Student: The target is a phage associated protein from Neisseriaceae, possibly a single domain of it: MFDYAELEAVAADVLADFGRDCTVTVETEVEYDVETGTVSGSLKTHAGKCVFGSLTEKHIGIFNSMGASHGSANLVQMGDALVTATASCRLAVGALLECGDERWRIVNVLPIKPAAVVVAYQAHTRKESL

The starting minibinder is: RKEKYELTERLLIIFAKYGKDNPAVWVFLMDLLSLVGKNDPEFLKLLEEIIEQVEDEETKEIYREVIEELQ

Co-folded model of the target and the binder:
Amino acid sequence: MFDYAELEAVAADVLADFGRDCTVTVETEVEYDVETGTVSGSLKTHAGKCVFGSLTEKHIGIFNSMGASHGSANLVQMGDALVTATASCRLAVGALLECGDERWRIVNVLPIKPAAVVVAYQAHTRKESL
Amino acid sequence: RKEKYELTERLLIIFAKYGKDNPAVWVFLMDLLSLVGKNDPEFLKLLEEIIEQVEDEETKEIYREVIEELQ
């Protein structure tokens, strides 16, 4: 059995110690409750920890081959950043990450998923004004 | 409070178990390790201390590879 529970735990501990509080806003999928027959959906906000870093050629290569959105890493712009985030952030392409006074759009996301469970996220992000 | 030694040792163990065969996990672990060691001029000494406690030579070689790439 792979020890991915320890990977998740250490990632959470590092991000808790070195990361910043953030919120991530995602337009939710429409949810259908088969027992009640009701449909729901809205903007969902998730909270977690994140840290910003530089996008390197290694990151770009991984995003190009394994990222959720094809081809977006080839369009790296000046000021784009790497974000590493806790699994609680539930990052998705197009989500808005807010950290301090800054707003960042998720351009591409790589769920860190050594087995069946996402233990963290890395993402290509782009700063937005206001 | 978690000590830097404990976090670093935990990361290195995961590198040895899972990192060599998964480029995304390896890069992720390197990013976490770099974060732990950021702005710490004593971090290389910490890494060498951890390596010296390891008895298994194969594991030591993996840790040396990690240190070399970290720089």

Tutor: All structures and outcomes here are computed, so the rankings reflect predicted interface scores, not measured affinities.

Student: What do L7A, R10S and P23H do together?

Tutor: Predicted affinity decreases, so the starting design remains the template. Binder Ala7 only grazes target Val14, which leucine packed against, and Ser10 loses arginine's salt bridges to target Glu6 and Asp13. His23 gains contact with target Ile62. The losses probably outweigh that gain, though no change is isolated.

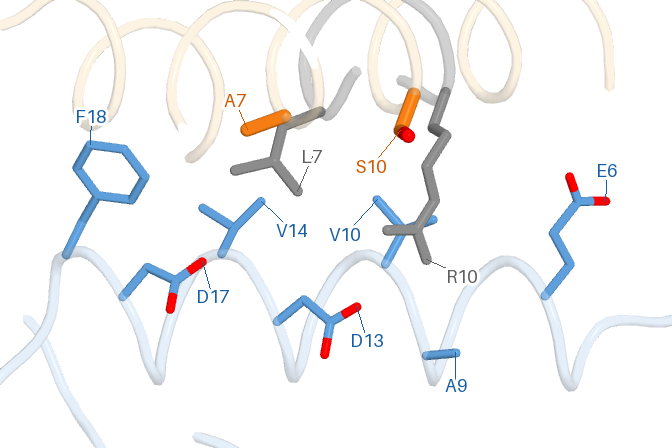
R10S and L7A near target Glu6, Asp13 and Val14, with old side chains gray, new ones orange and target residues blue. These views use one predicted model apiece and draw its polar contacts as dashes; the discussion ignores those that don't recur across predictions.

Student: And V25L alone?

Tutor: The score is about level, and the template stays. In the binder's second helix, valine skimmed target Pro114, whereas leucine reaches target Leu7. Contacts lost elsewhere, including binder Lys17's salt bridge to target Asp3, may offset this.

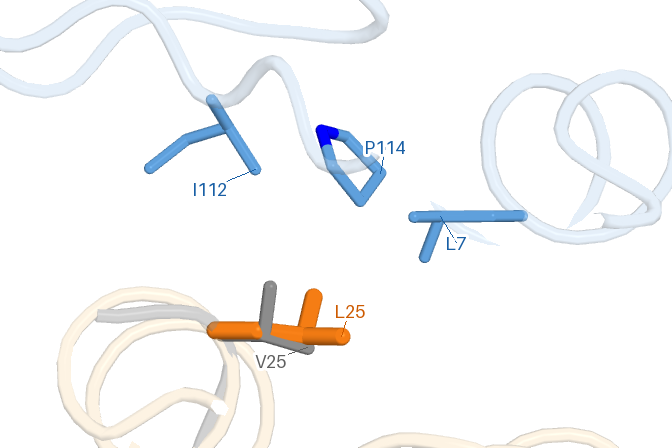
V25L with target Leu7, Ile112 and Pro114.

Student: What about K2E, R10K and L35G?

Tutor: That mutant is far inferior by the score. Binder Glu2 loses lysine's salt bridge to target Asp13, and Lys10, although still positive, does not reproduce arginine's bridges. Gly35 gives up leucine's hydrophobic packing against target Phe18 and Val51. Any of these could contribute.

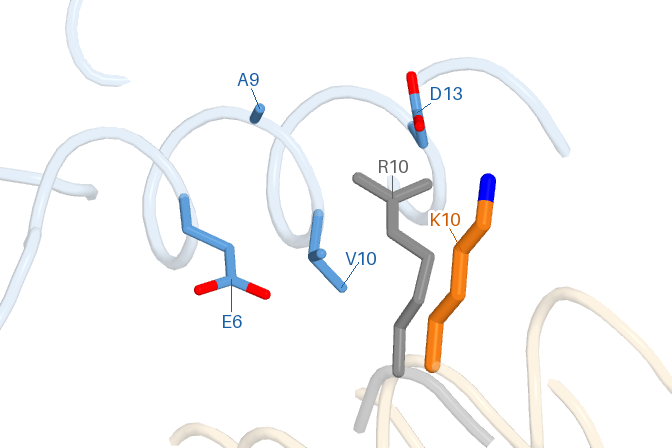
R10K with target Glu6, Val10 and Asp13.

Student: How do L11Q, F28K and L35N fare?

Tutor: Predicted affinity drops sharply, and no reliable binding arrangement emerges. In the template, binder Leu11 touches target Val10, Leu35 meets target Phe18 and Val51, and Phe28 nestles among target Leu7, Ala11, Thr84, Ile112, Ala120 and Gln122. Polar replacements presumably suit these largely nonpolar surfaces poorly.

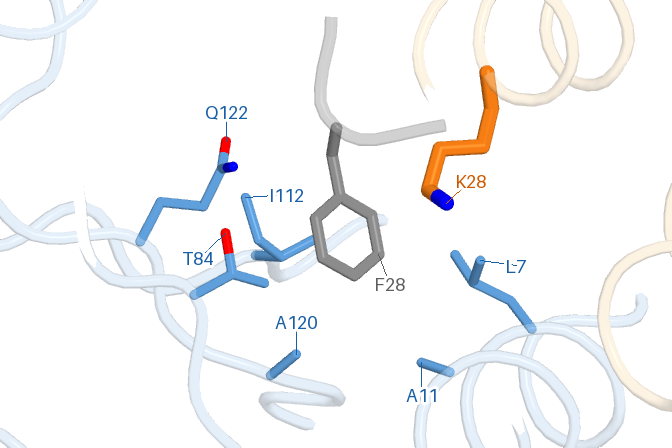
F28K laid onto the template's pose, with target Leu7, Ala11, Ile112 and Ala120.

Student: Suppose we combine R10F, D31T and L32Y.

Tutor: The result is much inferior by the score, and its placement is uncertain. Binder Phe10 cannot form salt bridges, Thr31 replaces an aspartate that hydrogen-bonds to target His59 and Gln122, and Tyr32 adds bulk where leucine fits against target Ala11 and Val14. Their effects cannot be separated.

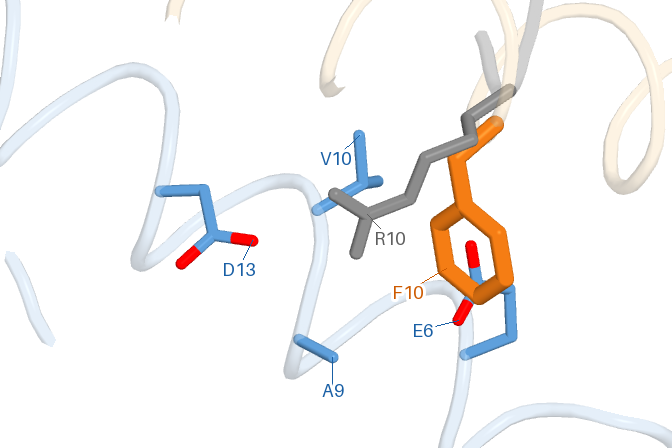
R10F laid onto the template's pose, with target Glu6, Val10 and Asp13.

Student: What happens with just L11E?

Tutor: There is a large decrease in predicted affinity. Binder Glu11 still touches target Val10, but the pose shifts, and binder Arg10 loses its contacts with target Val10 and Asp13. A negative charge is probably unwelcome against a hydrophobic side chain on an already acidic helix.

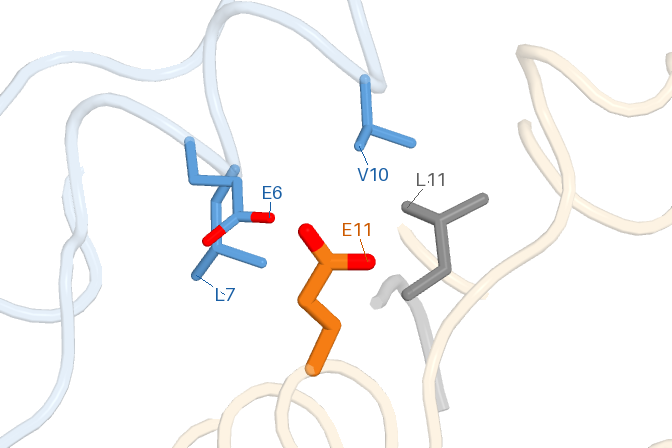
L11E with target Glu6, Leu7 and Val10, the old binder laid onto the new pose.

Student: And I14G?

Tutor: This mutant is superior by the score and becomes the template. Isoleucine, in the binder's first helix, packed against target Glu6, Leu7 and Val10, while glycine merely brushes target Phe2 and Leu7. However, binder Ile13 and Lys17 now pack against Phe2, and Lys17 hydrogen-bonds to its backbone in place of bridging to target Asp3. Removing the side chain may let the target's N-terminal loop settle closer.

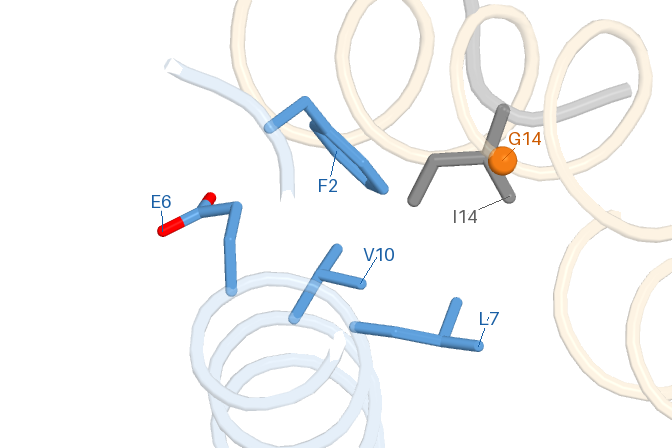
I14G with target Phe2, Glu6, Leu7 and Val10.

Student: What if we add K4L, V25L and V36M?

Tutor: Predicted affinity increases, and all three enter the template. Binder Lys4 had no stable partner, but Leu4 packs against target Phe18. Met36 covers target Val14 and Phe18, as valine did, and Leu25 moves from target Pro114 to Leu7. Extra hydrophobic cover around Phe18 is a plausible cause, since V25L was neutral earlier, but the credit belongs to the set.

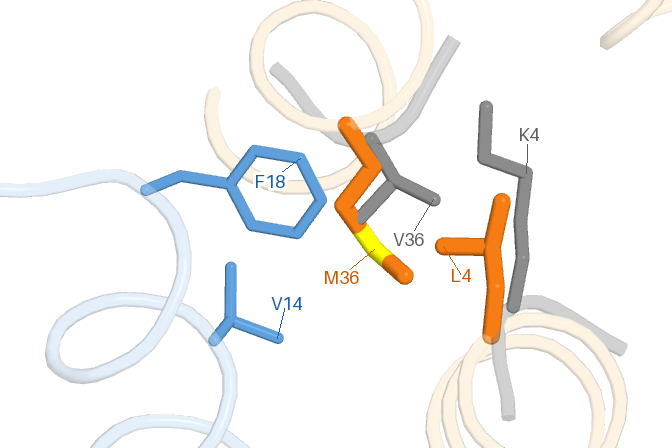
V36M and K4L with target Val14 and Phe18.

Student: How does F28I compare?

Tutor: It scores about the same and is not adopted. Binder Ile28 keeps target Thr84, Ile112, Ala120 and Gln122 but loses Ala11 and Val119, while binder Leu25 picks up target Ile112. The aromatic ring seems dispensable.

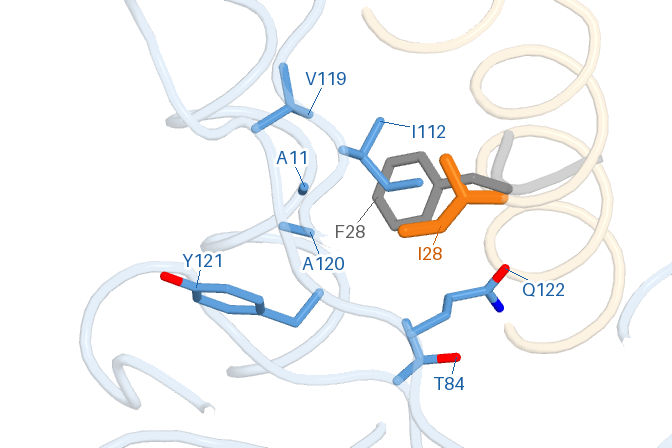
F28I with target Ala11, Thr84, Ile112, Val119 and Ala120.

Student: And F28L?

Tutor: Predicted affinity is essentially unchanged, so phenylalanine stays. Binder Leu28 holds target Ile112, Val119, Ala120 and Gln122 while releasing Ala11 and Thr84, and binder Leu25 again reaches Ile112. This pocket apparently accepts several hydrophobic shapes.

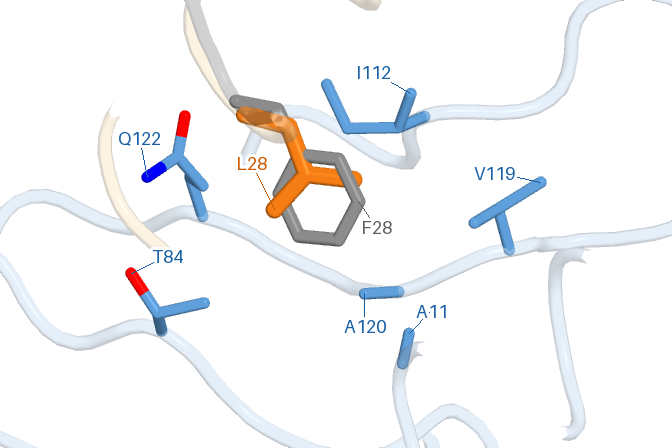
F28L with target Ala11, Thr84, Ile112, Val119 and Ala120.

Student: What does M36N do?

Tutor: By the score, it is inferior to the template. Binder Asn36 still meets target Phe18 but loses Val14, and binder Leu4 also slips off Phe18. A polar amide probably covers this greasy patch less well than methionine.

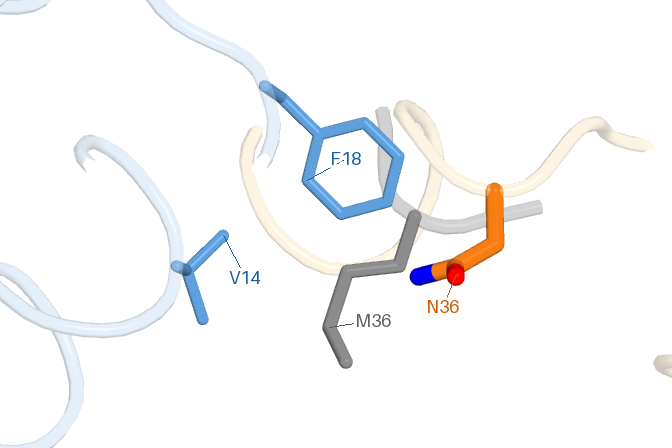
M36N with target Val14 and Phe18.

Student: What about R10E, F28K and E69D?

Tutor: Predicted affinity falls steeply, with no dependable model of the complex. Binder Glu10 would face the acidic target Glu6 and Asp13, and Lys28 would put a charge in the hydrophobic pocket. Asp69 shortens the side chain that bridged to target Lys58. Each is a possible liability.

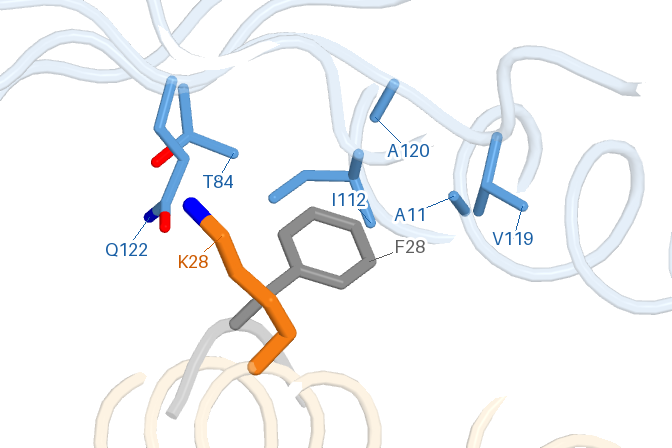
F28K laid onto the template's pose, with target Ala11, Ile112, Val119 and Ala120.

Student: How does G14S fare?

Tutor: It is far inferior by the score. Binder Ser14 only grazes target Leu7 and Val10, while binder Ile13 and Lys17 lose their hold on target Phe2, and binder Leu4 leaves target Phe18. Serine may disturb the close fit that glycine allows without supplying isoleucine's hydrophobic packing, though the contacts do not fully explain so large a drop.

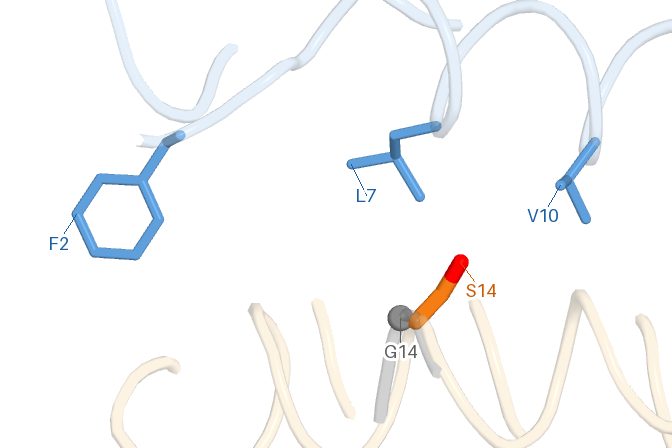
G14S with target Phe2, Leu7 and Val10.

Student: And N22L with F28H and M36F?

Tutor: Predicted affinity decreases greatly, and the pose cannot be trusted. Binder Asn22, in a loop, had only skimmed target Pro114. His28 brings a polar ring into the pocket by target Ile112, and Phe36 puts a rigid ring where methionine met target Val14 and Phe18. Polarity or crowding could be responsible.

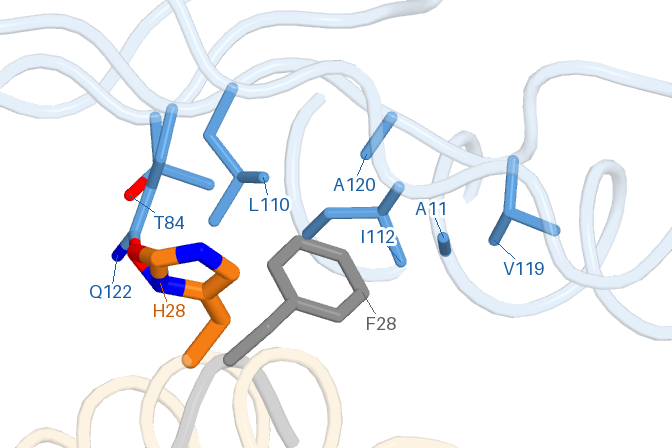
F28H with target Ala11, Thr84, Ile112 and Ala120.

Student: What about L35I?

Tutor: The score hardly moves, and the template stands. Binder Ile35 packs against target Phe18 and Val51 just as leucine does, suggesting that either branching pattern fits.

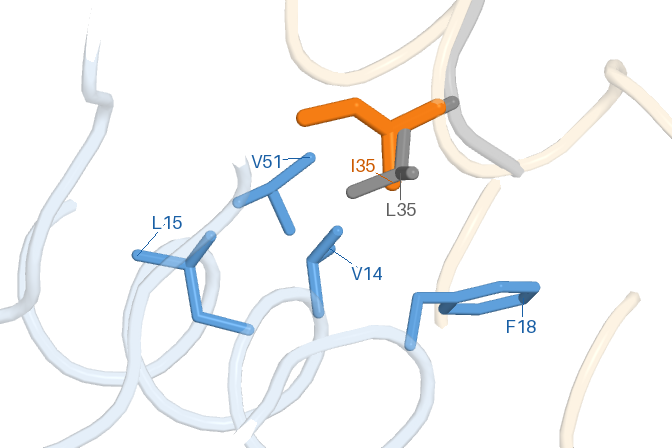
L35I with target Val14, Leu15, Phe18 and Val51.

Student: And L35I together with A24I and I51V?

Tutor: This mutant roughly ties with the template, which is retained. Binder Ile35 keeps the same partners, and Ile24 trades alanine's contact with target Met66 for Ile62 and Leu110. Binder position 51, in the third helix, has no lasting target contact either way. Exchanging hydrophobic contacts seems to bring no net gain here.

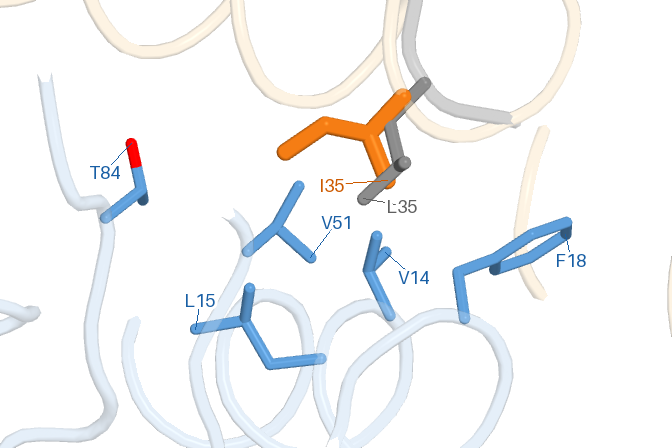
L35I in the combined mutant, with target Phe18, Val51 and Thr84.

Student: What do R10Y, I13L and E69R do?

Tutor: They make the design much inferior by the score. Binder Tyr10 packs against target Phe2 instead of bridging to Glu6 and Asp13, while Leu13 loses isoleucine's contact with Phe2. Arg69 reverses the charge that paired with target Lys58 and finds no steady partner. Lost charge pairing is a likely contributor, though not isolated.

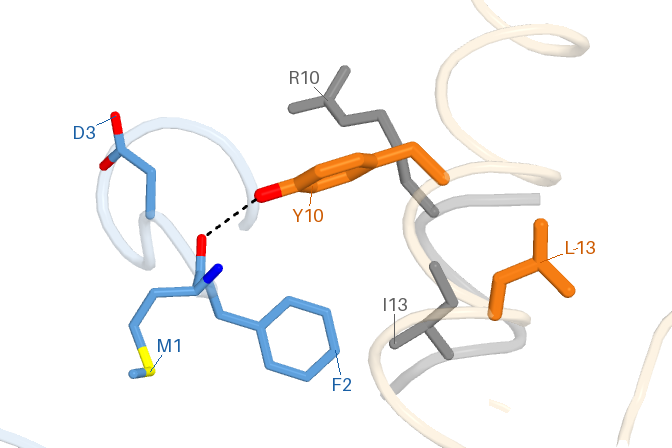
R10Y and I13L with target Met1, Phe2 and Asp3, the old binder laid onto the new pose.

Student: Which design is best overall?

Tutor: The template carrying I14G, K4L, V25L and V36M. It is far superior to the start by the score, and its interface is confidently predicted: RKELYELTERLLIGFAKYGKDNPALWVFLMDLLSLMGKNDPEFLKLLEEIIEQVEDEETKEIYREVIEELQ

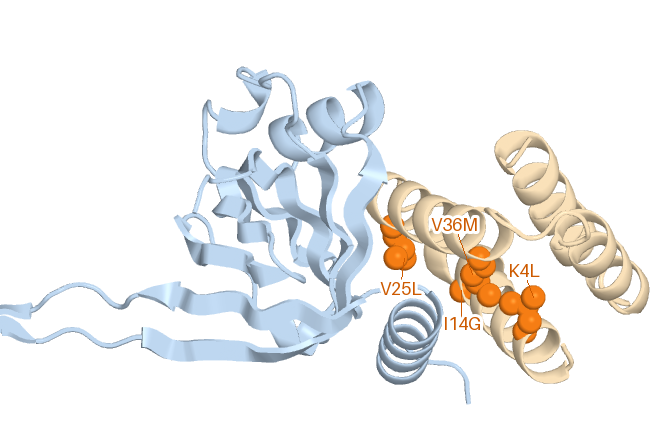
The final complex, with the target pale blue, the binder pale orange and side chains that differ from the start as orange spheres.

Student: So what does this target want from a binder?

Tutor: The predictions favor a hydrophobic center flanked by matched polar contacts. Binder position 28 fills the pocket around target Ile112 and Ala120, where phenylalanine, isoleucine and leucine serve about equally. Binder Leu4, Leu32, Met36 and leucine or isoleucine at 35 cover the patch around target Val14 and Phe18, while binder Leu11 rests on target Val10. Glycine is favored at binder position 14, apparently letting Ile13 and Lys17 engage target Phe2.

The best model also pairs binder Arg10 with target Glu6 and Asp13, binder Asp31 with target His59 and Gln122, and binder Glu69 with target Lys58. Every mutant altering these scores lower, but always with other changes present, so keeping them is a precaution.

The predictions most directly disfavor glutamate at binder position 11, serine at 14 and asparagine at 36. On the weaker evidence of combined changes, they also argue against lysine or histidine at 28 and glycine or asparagine at 35.